Fitting an antibody to a SprT-like domain-containing protein

A surface that mixes positive charge with exposed aromatic rings asks two things of a binder. Its lysines and arginines offer salt bridges, though water competes for them. Its tyrosines, phenylalanines and prolines offer nonpolar packing, though a charge buried against them can be costly. This site on a SprT-like domain-containing protein posed both problems to an antibody Fv. All structures and binding effects described here were computed rather than measured.

Target sequence: MSQILDKRFLRKLYDCYITLPPFCGWRMPPARKVTFEITDADDHYGLFIPYPMRIQITTQNDSFYLLCDTLLHEMVHLYLFYNGHTDYNQHGEKFKKLSAEVCDTLLLSHEHFG

Starting antibody: VH: QVQLVQSGAEVKKPGSSVKVSCKASGGTSDFYLFSWVRQAPGQGLEWMGWIVLGNGATNYAQKFQGRVIITADESSNTAYMELNSLKSEDTAVYYCAKRDDEVVITEDDEDVIIEVIWGQGTMVTVSS VL: DIVLTQTPLSLPVSLGDQASISCRSSQSYYDSNGPSWVHWYLQKPGQSPKLLIYKASNRASGVPDRFSGSGSGTDFTLKISRVEAEDLGVYFCSQDYMGIYITFGAGTKLELK

Structure prediction before any mutation:
């Protein structure tokens, strides 16, 4: 599982997810505008950074399921930022609504998504 | 070749406002950053804030929060910086800078290429 | 806020000298294996700044190979292997940690003895 955590693999996952519902119906940035970073932080699983648009995934993501959940979580923040929502970095009403749509569509656990 | 052209020098009285424009010519990207940076005479560079063309997102340095308003007209690739309640300490050259970041993918690596182009600067003088 | 401390503030040189400029960050927000979002600019007299080095060690387009950058964590260095007249001016380091705020060092004036 630790061999899966690779920024090129994250980019391929992103490219795949933006072609699938719900993201294919959302205005998402092309992968070329997003930087993927792997960090050793021990106090969070992922982080979205607004400009340049960066998705950081930590080494605490030690399973494929957890990795995918973390990436999808940060993609909701990315969507909100890319589309000009000022609360992009919060887990507010918009984030929760979009996250529920992701979880319903991709058959993910709402409780564990974050 | 991308160039940034700023509006001309201004002389202002304390308590008034100034609005500086910065137009990008030859722009090819629909998602990039304009920063506003000032330099008082004989002093260093001081970041004021940025706007992202493409989504309108802004961030301001804490020192200028509440006094600076950064806007953009995406159809003309022009950013604006308005500074209110001017003081003599606001006398400076005001620069805009365009930043564009691009991921380059090779067989062996992924890298981020950063391009930054600066405008010519706009002198704003605040005196009574 | 992150404070960038440059040393020295003034660096008198003769043409052909090696030059070294230090930039120290008040905090390290850069993980050990991630890129360092620290950049270097040169402002020649009467001109706008120009990007020299991005992400600690990458030369911007058109920058001669006598310029090099290095560092990680809190300590960053710009080196010029052989100073030429066109290299004179003020050098600034900057950072854009978290993509939210940009800060600059106070500058280092590279000038003739």
């Amino acid at each position: 599982m630790s061999q899966i955590l690779d920024k090129r693999f994250l980019r391929k996952l992103y490219d795949c997810y933006i072609t699938l519902p719900p993201f294919c119906g959302w205005r998402m940035p092309p992968a070329r505008k997003v930087t993927f970073e792997i960090t050793d932080a021990d106090d969070h699983y992922g982080l979205f950074i607004p400009y340049p648009m960066r998705i950081q995934i930590t080494t605490q993501n030690d399973s494929f399921y957890l990795l995918c959940d973390t990436l999808l979580h940060e993609m909701v923040h990315l969507y909100l930022f890319y589309n000009g929502h000022t609360d992009y970095n919060q887990h507010g009403e918009k984030f929760k609504k979009l996250s529920a749509e992701v979880c319903d569509t991709l058959l993910l656990s709402h409780e564990h998504f974050g | 070749q991308v160039q940034l052209v700023q509006s001309g020098a201004e002389v202002k009285k304390p308590g008034s406002s100034v609005k500086v424009s910065c137009k990008a010519s030859g722009g090819t990207s629909d998602f990039y950053l304009f920063s506003w940076v000032r330099q008082a005479p004989g002093q260093g560079l001081e970041w004021m804030g940025w706007i992202v063309l493409g989504n309108g997102a802004t961030n301001y340095a804490q020192k200028f929060q509440g006094r600076v308003i950064i806007t953009a007209d995406e159809s003309s690739n022009t950013a604006y910086m308005e500074l209110n309640s001017l003081k003599s300490e606001d006398t400076a050259v005001y620069y805009c800078a365009k930043r564009d970041d691009e991921v380059v993918i090779t067989e062996d690596d992924e890298d981020v290429i950063i391009e930054v182009i600066w405008g010519q600067g706009t002198m704003v003088t605040v005196s009574s | 806020d992150i404070v960038l401390t440059q040393t020295p503030l003034s660096l008198p040189v003769s043409l052909g000298d090696q030059a070294s400029i230090s930039c120290r960050s008040s905090q390290s927000y850069y993980d050990s294996n991630g890129p360092s979002w620290v950049h270097w600019y040169l402002q020649k007299p009467g001109q706008s700044p120009k990007l020299l080095i991005y992400k600690a060690s990458n030369r911007a387009s058109g920058v001669p190979d006598r310029f090099s950058g290095s560092g990680s964590g809190t300590d960053f260095t710009l080196k010029i292997s052989r100073v030429e007249a066109e290299d004179l001016g003020v050098y600034f380091c900057s950072q854009d940690y978290m993509g939210i705020y940009i800060t600059f060092g106070a500058g280092t004036k590279l000038e003739l003895k």

Numbering runs sequentially along each chain. H: and L: mark the antibody's heavy and light chains, and unprefixed residues belong to the target. Each mutant was built on, and compared with, the best design so far, called the reference.

At the start, CDR-H3 reached the basic residues Lys7, Arg8, Arg11, Arg32 and Lys33. CDR-H1 and CDR-H2 met a patch around Tyr51 and Phe81, while the light chain lay against Glu37, Leu47, Ile49, Pro52 and Arg54.

1. L:S32A with L:G99R was predicted to impair binding. In CDR-L3, L:Gly99 had grazed Ile49, Pro50, Tyr51 and Arg54, whereas arginine brushed only Ile49. A long cation may be a poor fit for a mostly nonpolar spot beside another arginine. However, L:Ala32 also lost the serine's faint contact with Asp40, and H:Ile105 left Arg11, so the cause was uncertain.

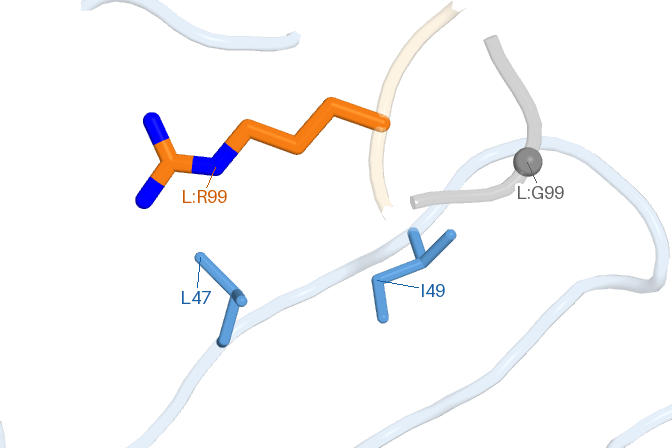
L:G99R near Leu47 and Ile49, with the old binder laid onto the new pose; close-ups show old side chains in gray, new ones in orange and target residues in blue. Here and below, any dashes link polar atoms that lie close in one sampled model; the discussion ignores those that don't recur across predictions.

2. H:N55T, H:D100Y, H:E110Q and L:G99L left computed binding about level. H:Thr55 packed against Phe81 instead of hydrogen bonding to its backbone. H:Tyr100 gave up a salt bridge to Lys33. H:Gln110 traded the Arg11 salt bridge for a hydrogen bond and shifted from Lys7 and Arg8 toward Thr35 and Phe36. L:Leu99 settled against Pro50 and Tyr51, so new packing may have offset the lost charge pairs.

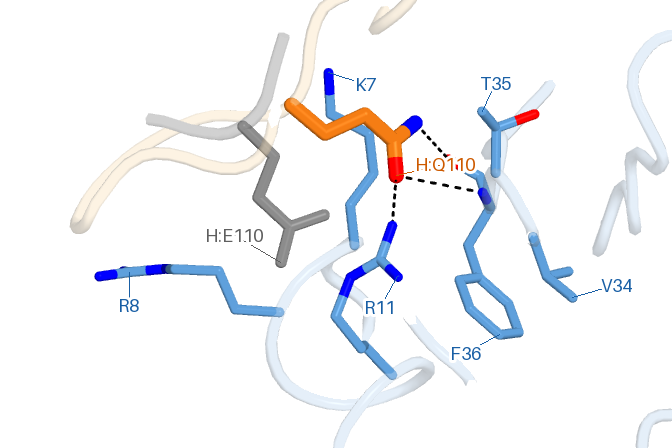
H:E110Q with Lys7, Arg8, Arg11, Thr35 and Phe36.

3. With H:S29T, H:V52D, H:G54L and H:E110S, computed binding fell sharply, and no reliable pose emerged. In the reference, H:Val52 had rested on Tyr51, and H:Glu110 had engaged Lys7, Arg8 and Arg11. Aspartate would put charge against a ring, and serine is short and neutral. Either could have mattered, as could the extra bulk at H:29 and H:54.

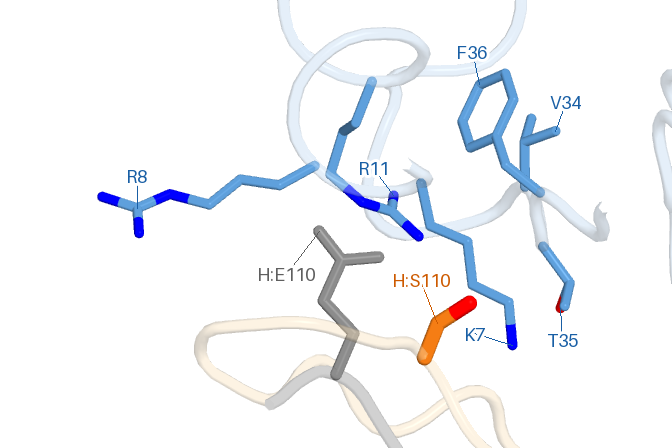
H:E110S with Lys7, Arg8, Arg11 and Phe36.

4. The pair H:F31Y and L:N33D was expected to hurt binding. H:Phe31 in CDR-H1 had nestled among Tyr51, Met53, Phe81 and Tyr82, but tyrosine kept only Met53 and Tyr82. Its hydroxyl may have been hard to accommodate in that cluster. L:Asp33 also lost a marginal contact with Asp40, so neither substitution could be blamed alone.

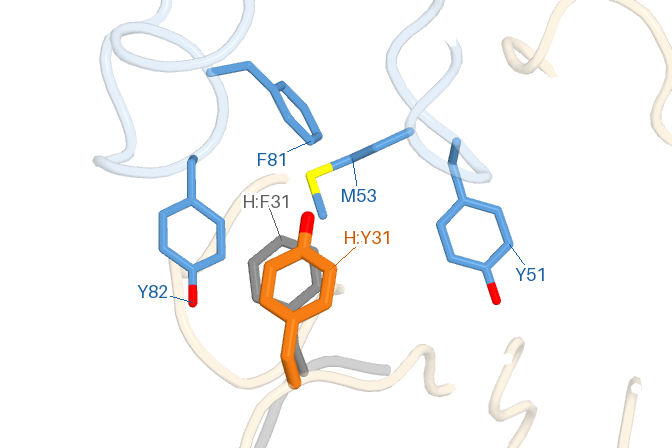
H:F31Y among Tyr51, Met53, Phe81 and Tyr82.

5. H:D100E plus L:N33S made little difference to predicted binding. Although it kept the charge, H:Glu100 lost the Lys33 salt bridge and merely skimmed Tyr51. L:Ser33 gained a hydrogen bond to the Ile38 backbone. As in mutant 2, the bridge from H:100 appeared dispensable, or at least replaceable.

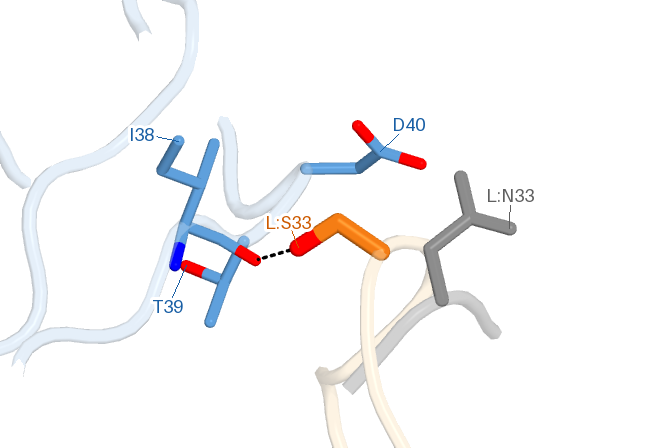
L:N33S beside Ile38, Thr39 and Asp40.

6. Combining H:S29P, H:L33P, H:D101N and L:Y97D was predicted to diminish binding severely, with no trustworthy pose to inspect. H:Leu33 had packed against Tyr51 and H:Asp101 against Pro52, while the other two positions had been peripheral. Proline restricts the backbone and lacks an amide hydrogen, so two of them might have distorted CDR-H1.

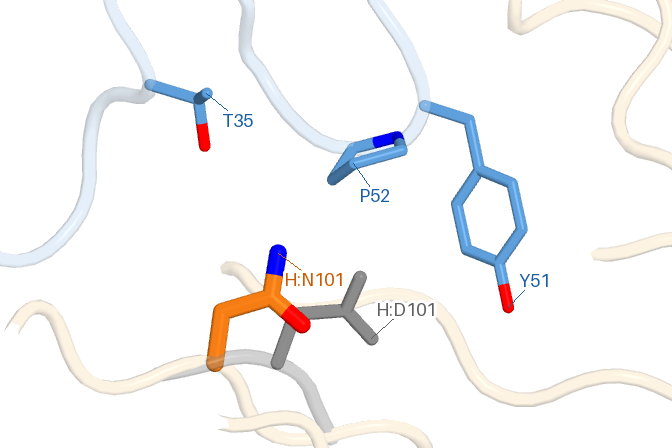
H:D101N near Thr35, Tyr51 and Pro52.

7. H:F31V, H:N55D, H:V112F and L:G99D drove computed binding far down and left the pose in doubt. Valine would fill less of the aromatic cluster than H:Phe31 had, while phenylalanine might crowd Thr35, where H:Val112 had sat. The aspartates put charge near the Phe81 backbone and near Pro50 and Tyr51. These possible costs could not be separated.

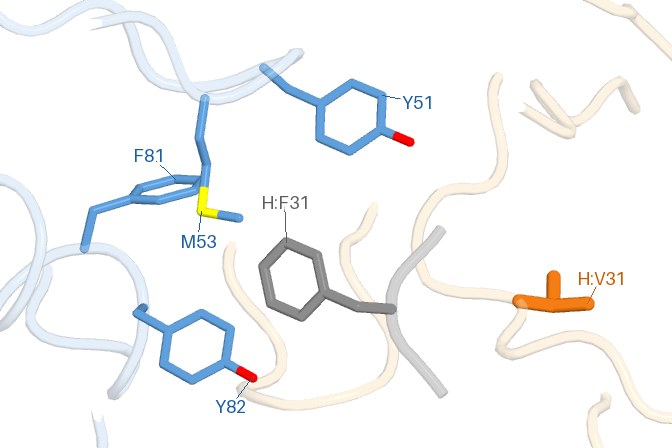
H:F31V among Tyr51, Met53, Phe81 and Tyr82, with the variant laid onto the earlier design's pose.

8. H:V112I and L:Y101T were together predicted to improve binding. H:Ile112 in CDR-H3 packed against Thr35 as valine had, perhaps more fully with its extra carbon. L:101 had no steady target contact before or after, and L:Pro35 and L:Trp37 lost their contacts with Glu37. The contacts thus offered no clear reason for the gain. This mutant became the reference.

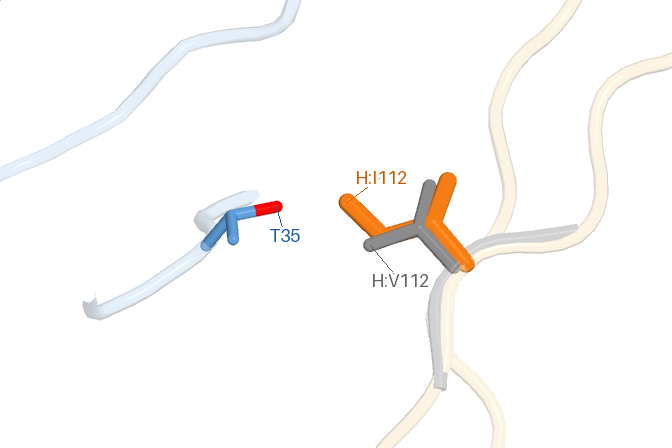
H:V112I against Thr35.

9. H:N55D with H:I105L was expected to hurt binding badly, and the complex could not be modelled with confidence. H:Asn55 in CDR-H2 had hydrogen bonded to the Phe81 backbone. An amide can donate to a backbone carbonyl, whereas a carboxylate cannot and may be repelled. Its recurrence from mutant 7 made aspartate the likelier culprit, though leucine could also have disturbed the packing of H:105 on Arg11.

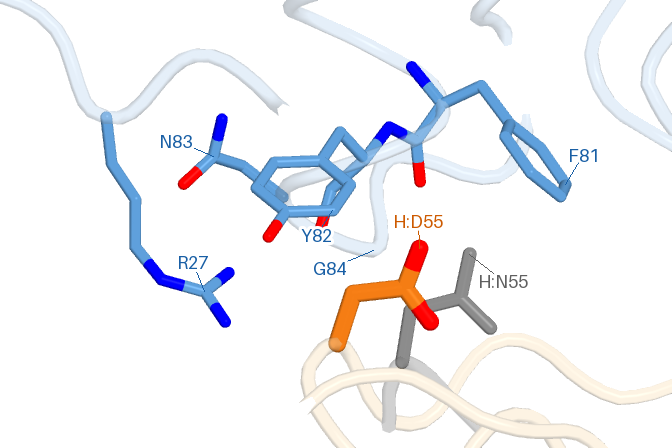
H:N55D near Arg27, Phe81, Tyr82, Asn83 and Gly84.

10. Computed binding went up with H:F34M and L:I100L. Neither residue at H:34 made steady target contact, and L:Leu100 lay on Pro50 just as isoleucine had. Elsewhere, H:Phe31 and H:Glu110 gained backbone hydrogen bonds to Lys33 and Lys7, and H:Val103 met Thr35, while H:Glu107 lost its bond to Arg8. The loops may have reseated slightly. Both substitutions were carried into the new reference.

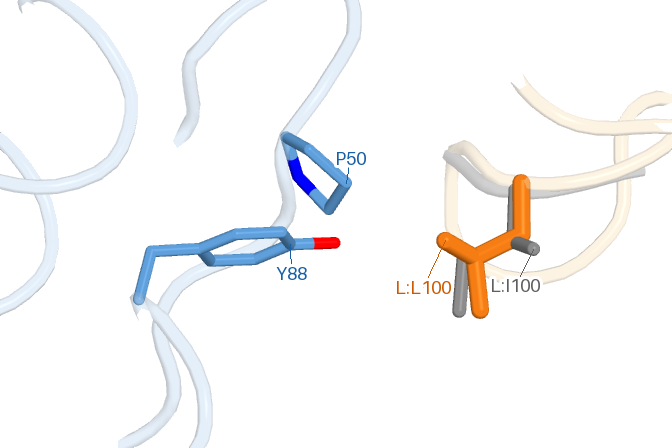
L:I100L beside Pro50 and Tyr88.

11. A large drop in computed binding followed H:D101T, H:E110Q, L:W37P and L:L100T. The framework residue L:Trp37 had covered Pro52 and Arg54, and L:Leu100 had covered Pro50; neither replacement held any steady contact. H:Thr101 stayed on Pro52 and added a backbone bond to Lys33, while H:Gln110 again reduced the Arg11 salt bridge to a hydrogen bond. Since mutant 2 had tolerated that glutamine, the lost light-chain packing seemed the stronger explanation.

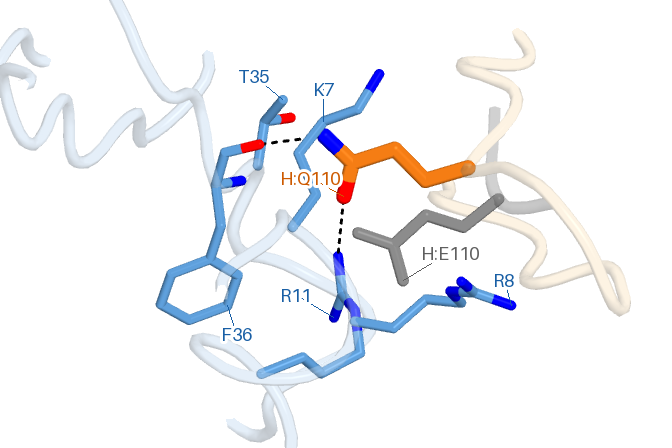
H:E110Q with Lys7, Arg8, Arg11, Thr35 and Phe36.

12. H:D109T and L:D31E were predicted to diminish binding. H:Asp109 had lingered near Lys7 and Arg8, but threonine made no lasting contact. L:Glu31 still brushed Gln56 but no longer Thr39. The contacts gained in mutant 10 also vanished. Even a loosely placed acid may have helped hold CDR-H3 near the basic helix.

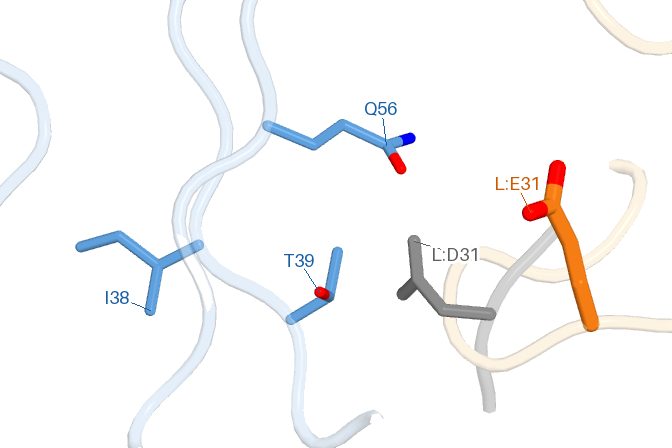
L:D31E near Ile38, Thr39 and Gln56.

13. L:M98D alongside L:G99A was predicted to impair binding greatly. L:Met98 had lightly touched Leu47, Ile49, Pro50 and Arg54, whereas aspartate retained only a faint contact with Arg54. L:Ala99 packed against Pro50 and Tyr51, as leucine had in mutant 2, which pointed toward the aspartate as the problem. Charge probably suited this nonpolar strip poorly. The heavy-chain contacts gained in mutant 10 were lost here too.

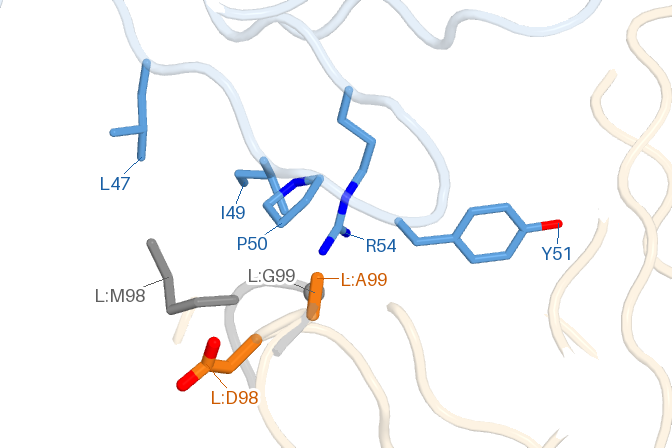
L:G99A and L:M98D with Leu47, Ile49, Pro50, Tyr51 and Arg54.

14. H:A57V, H:I113V, L:D31P and L:N33D were predicted to boost binding. H:Val57 kept alanine's contact with Phe81 and extended it to Gly84, while H:Phe31 regained Phe81 and H:Glu107 regained Arg8. H:Val103 slipped off Thr35. L:Pro31 grazed Thr39 and Gln56 as before, L:Asp33 lost the asparagine's weak contacts, and H:113 remained out of steady contact. Fuller packing around Phe81 was a plausible cause, though untested alone. All four substitutions entered the reference.

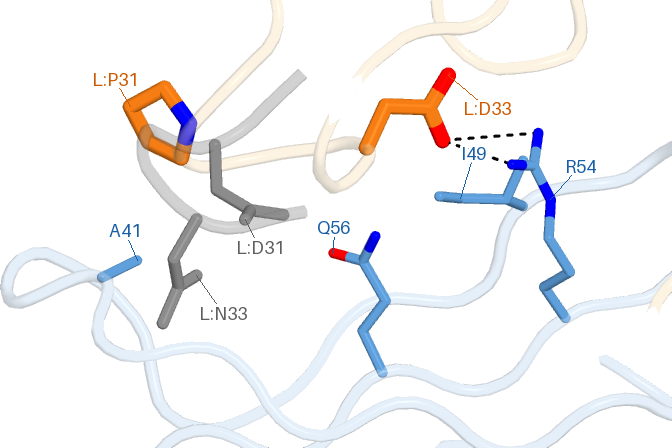
L:N33D and L:D31P near Ala41, Ile49, Arg54 and Gln56, with the old binder laid onto the new pose.

15. With H:N55V and L:W37D, computed binding went down. H:Val55 exchanged the Phe81 backbone bond and a Gly84 contact for packing on Phe81 and Tyr82. L:Asp37 formed a salt bridge with Arg54 but gave up the tryptophan's packing on Pro52 and Arg54. Despite extra packing from H:Val52 and H:Val57, the trade was unfavorable, perhaps because an exposed ion pair could not replace a broad ring.

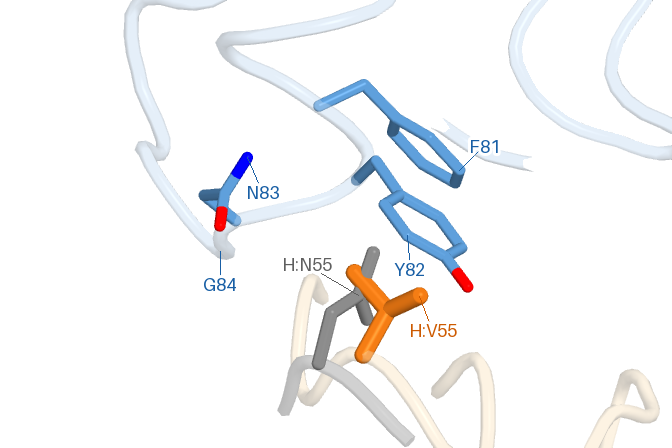
H:N55V beside Phe81, Tyr82, Asn83 and Gly84.

The best design overall was mutant 14, with a confidently modelled interface and predicted binding far above the start. It carried H:F34M, H:A57V, H:V112I, H:I113V, L:D31P, L:N33D, L:I100L and L:Y101T.

Final antibody: VH: QVQLVQSGAEVKKPGSSVKVSCKASGGTSDFYLMSWVRQAPGQGLEWMGWIVLGNGVTNYAQKFQGRVIITADESSNTAYMELNSLKSEDTAVYYCAKRDDEVVITEDDEDIVIEVIWGQGTMVTVSS VL: DIVLTQTPLSLPVSLGDQASISCRSSQSYYPSDGPSWVHWYLQKPGQSPKLLIYKASNRASGVPDRFSGSGSGTDFTLKISRVEAEDLGVYFCSQDYMGLTITFGAGTKLELK

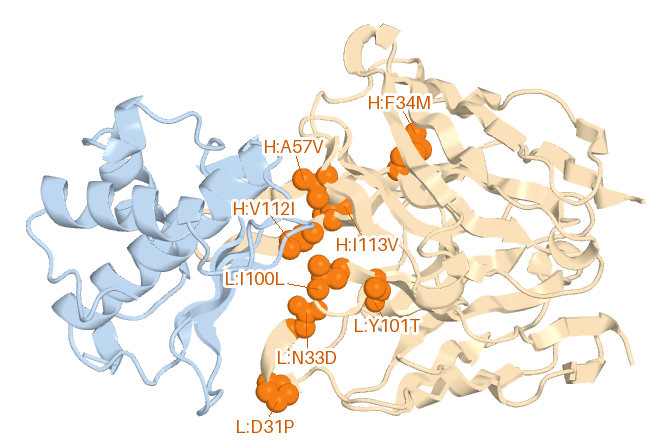
The whole final complex, with the target in pale blue, the binder in pale orange and side chains that differ from the start as orange spheres.

For this target, the predictions favored a nonpolar core. That meant phenylalanine at H:31 among Tyr51, Met53, Phe81 and Tyr82, leucine at H:33 on Tyr51, and modest branched side chains at H:57 and H:112 against Phe81 and Thr35. On the light chain, they favored tryptophan at L:37 over Pro52 and Arg54, methionine at L:98 by Leu47, and leucine at L:100 on Pro50.

Around that core, they favored asparagine at H:55 for the Phe81 backbone and acids at H:109 and H:110 facing Lys7 and Arg11, although glutamine at H:110 was tolerated in one combination. Because substitutions always came in groups, each preference remains an inference. The predictions argued against prolines in CDR-H1, against shrinking L:37 or L:100, and most consistently against new charges at H:52, H:55, L:37, L:98 or L:99, even with an arginine nearby.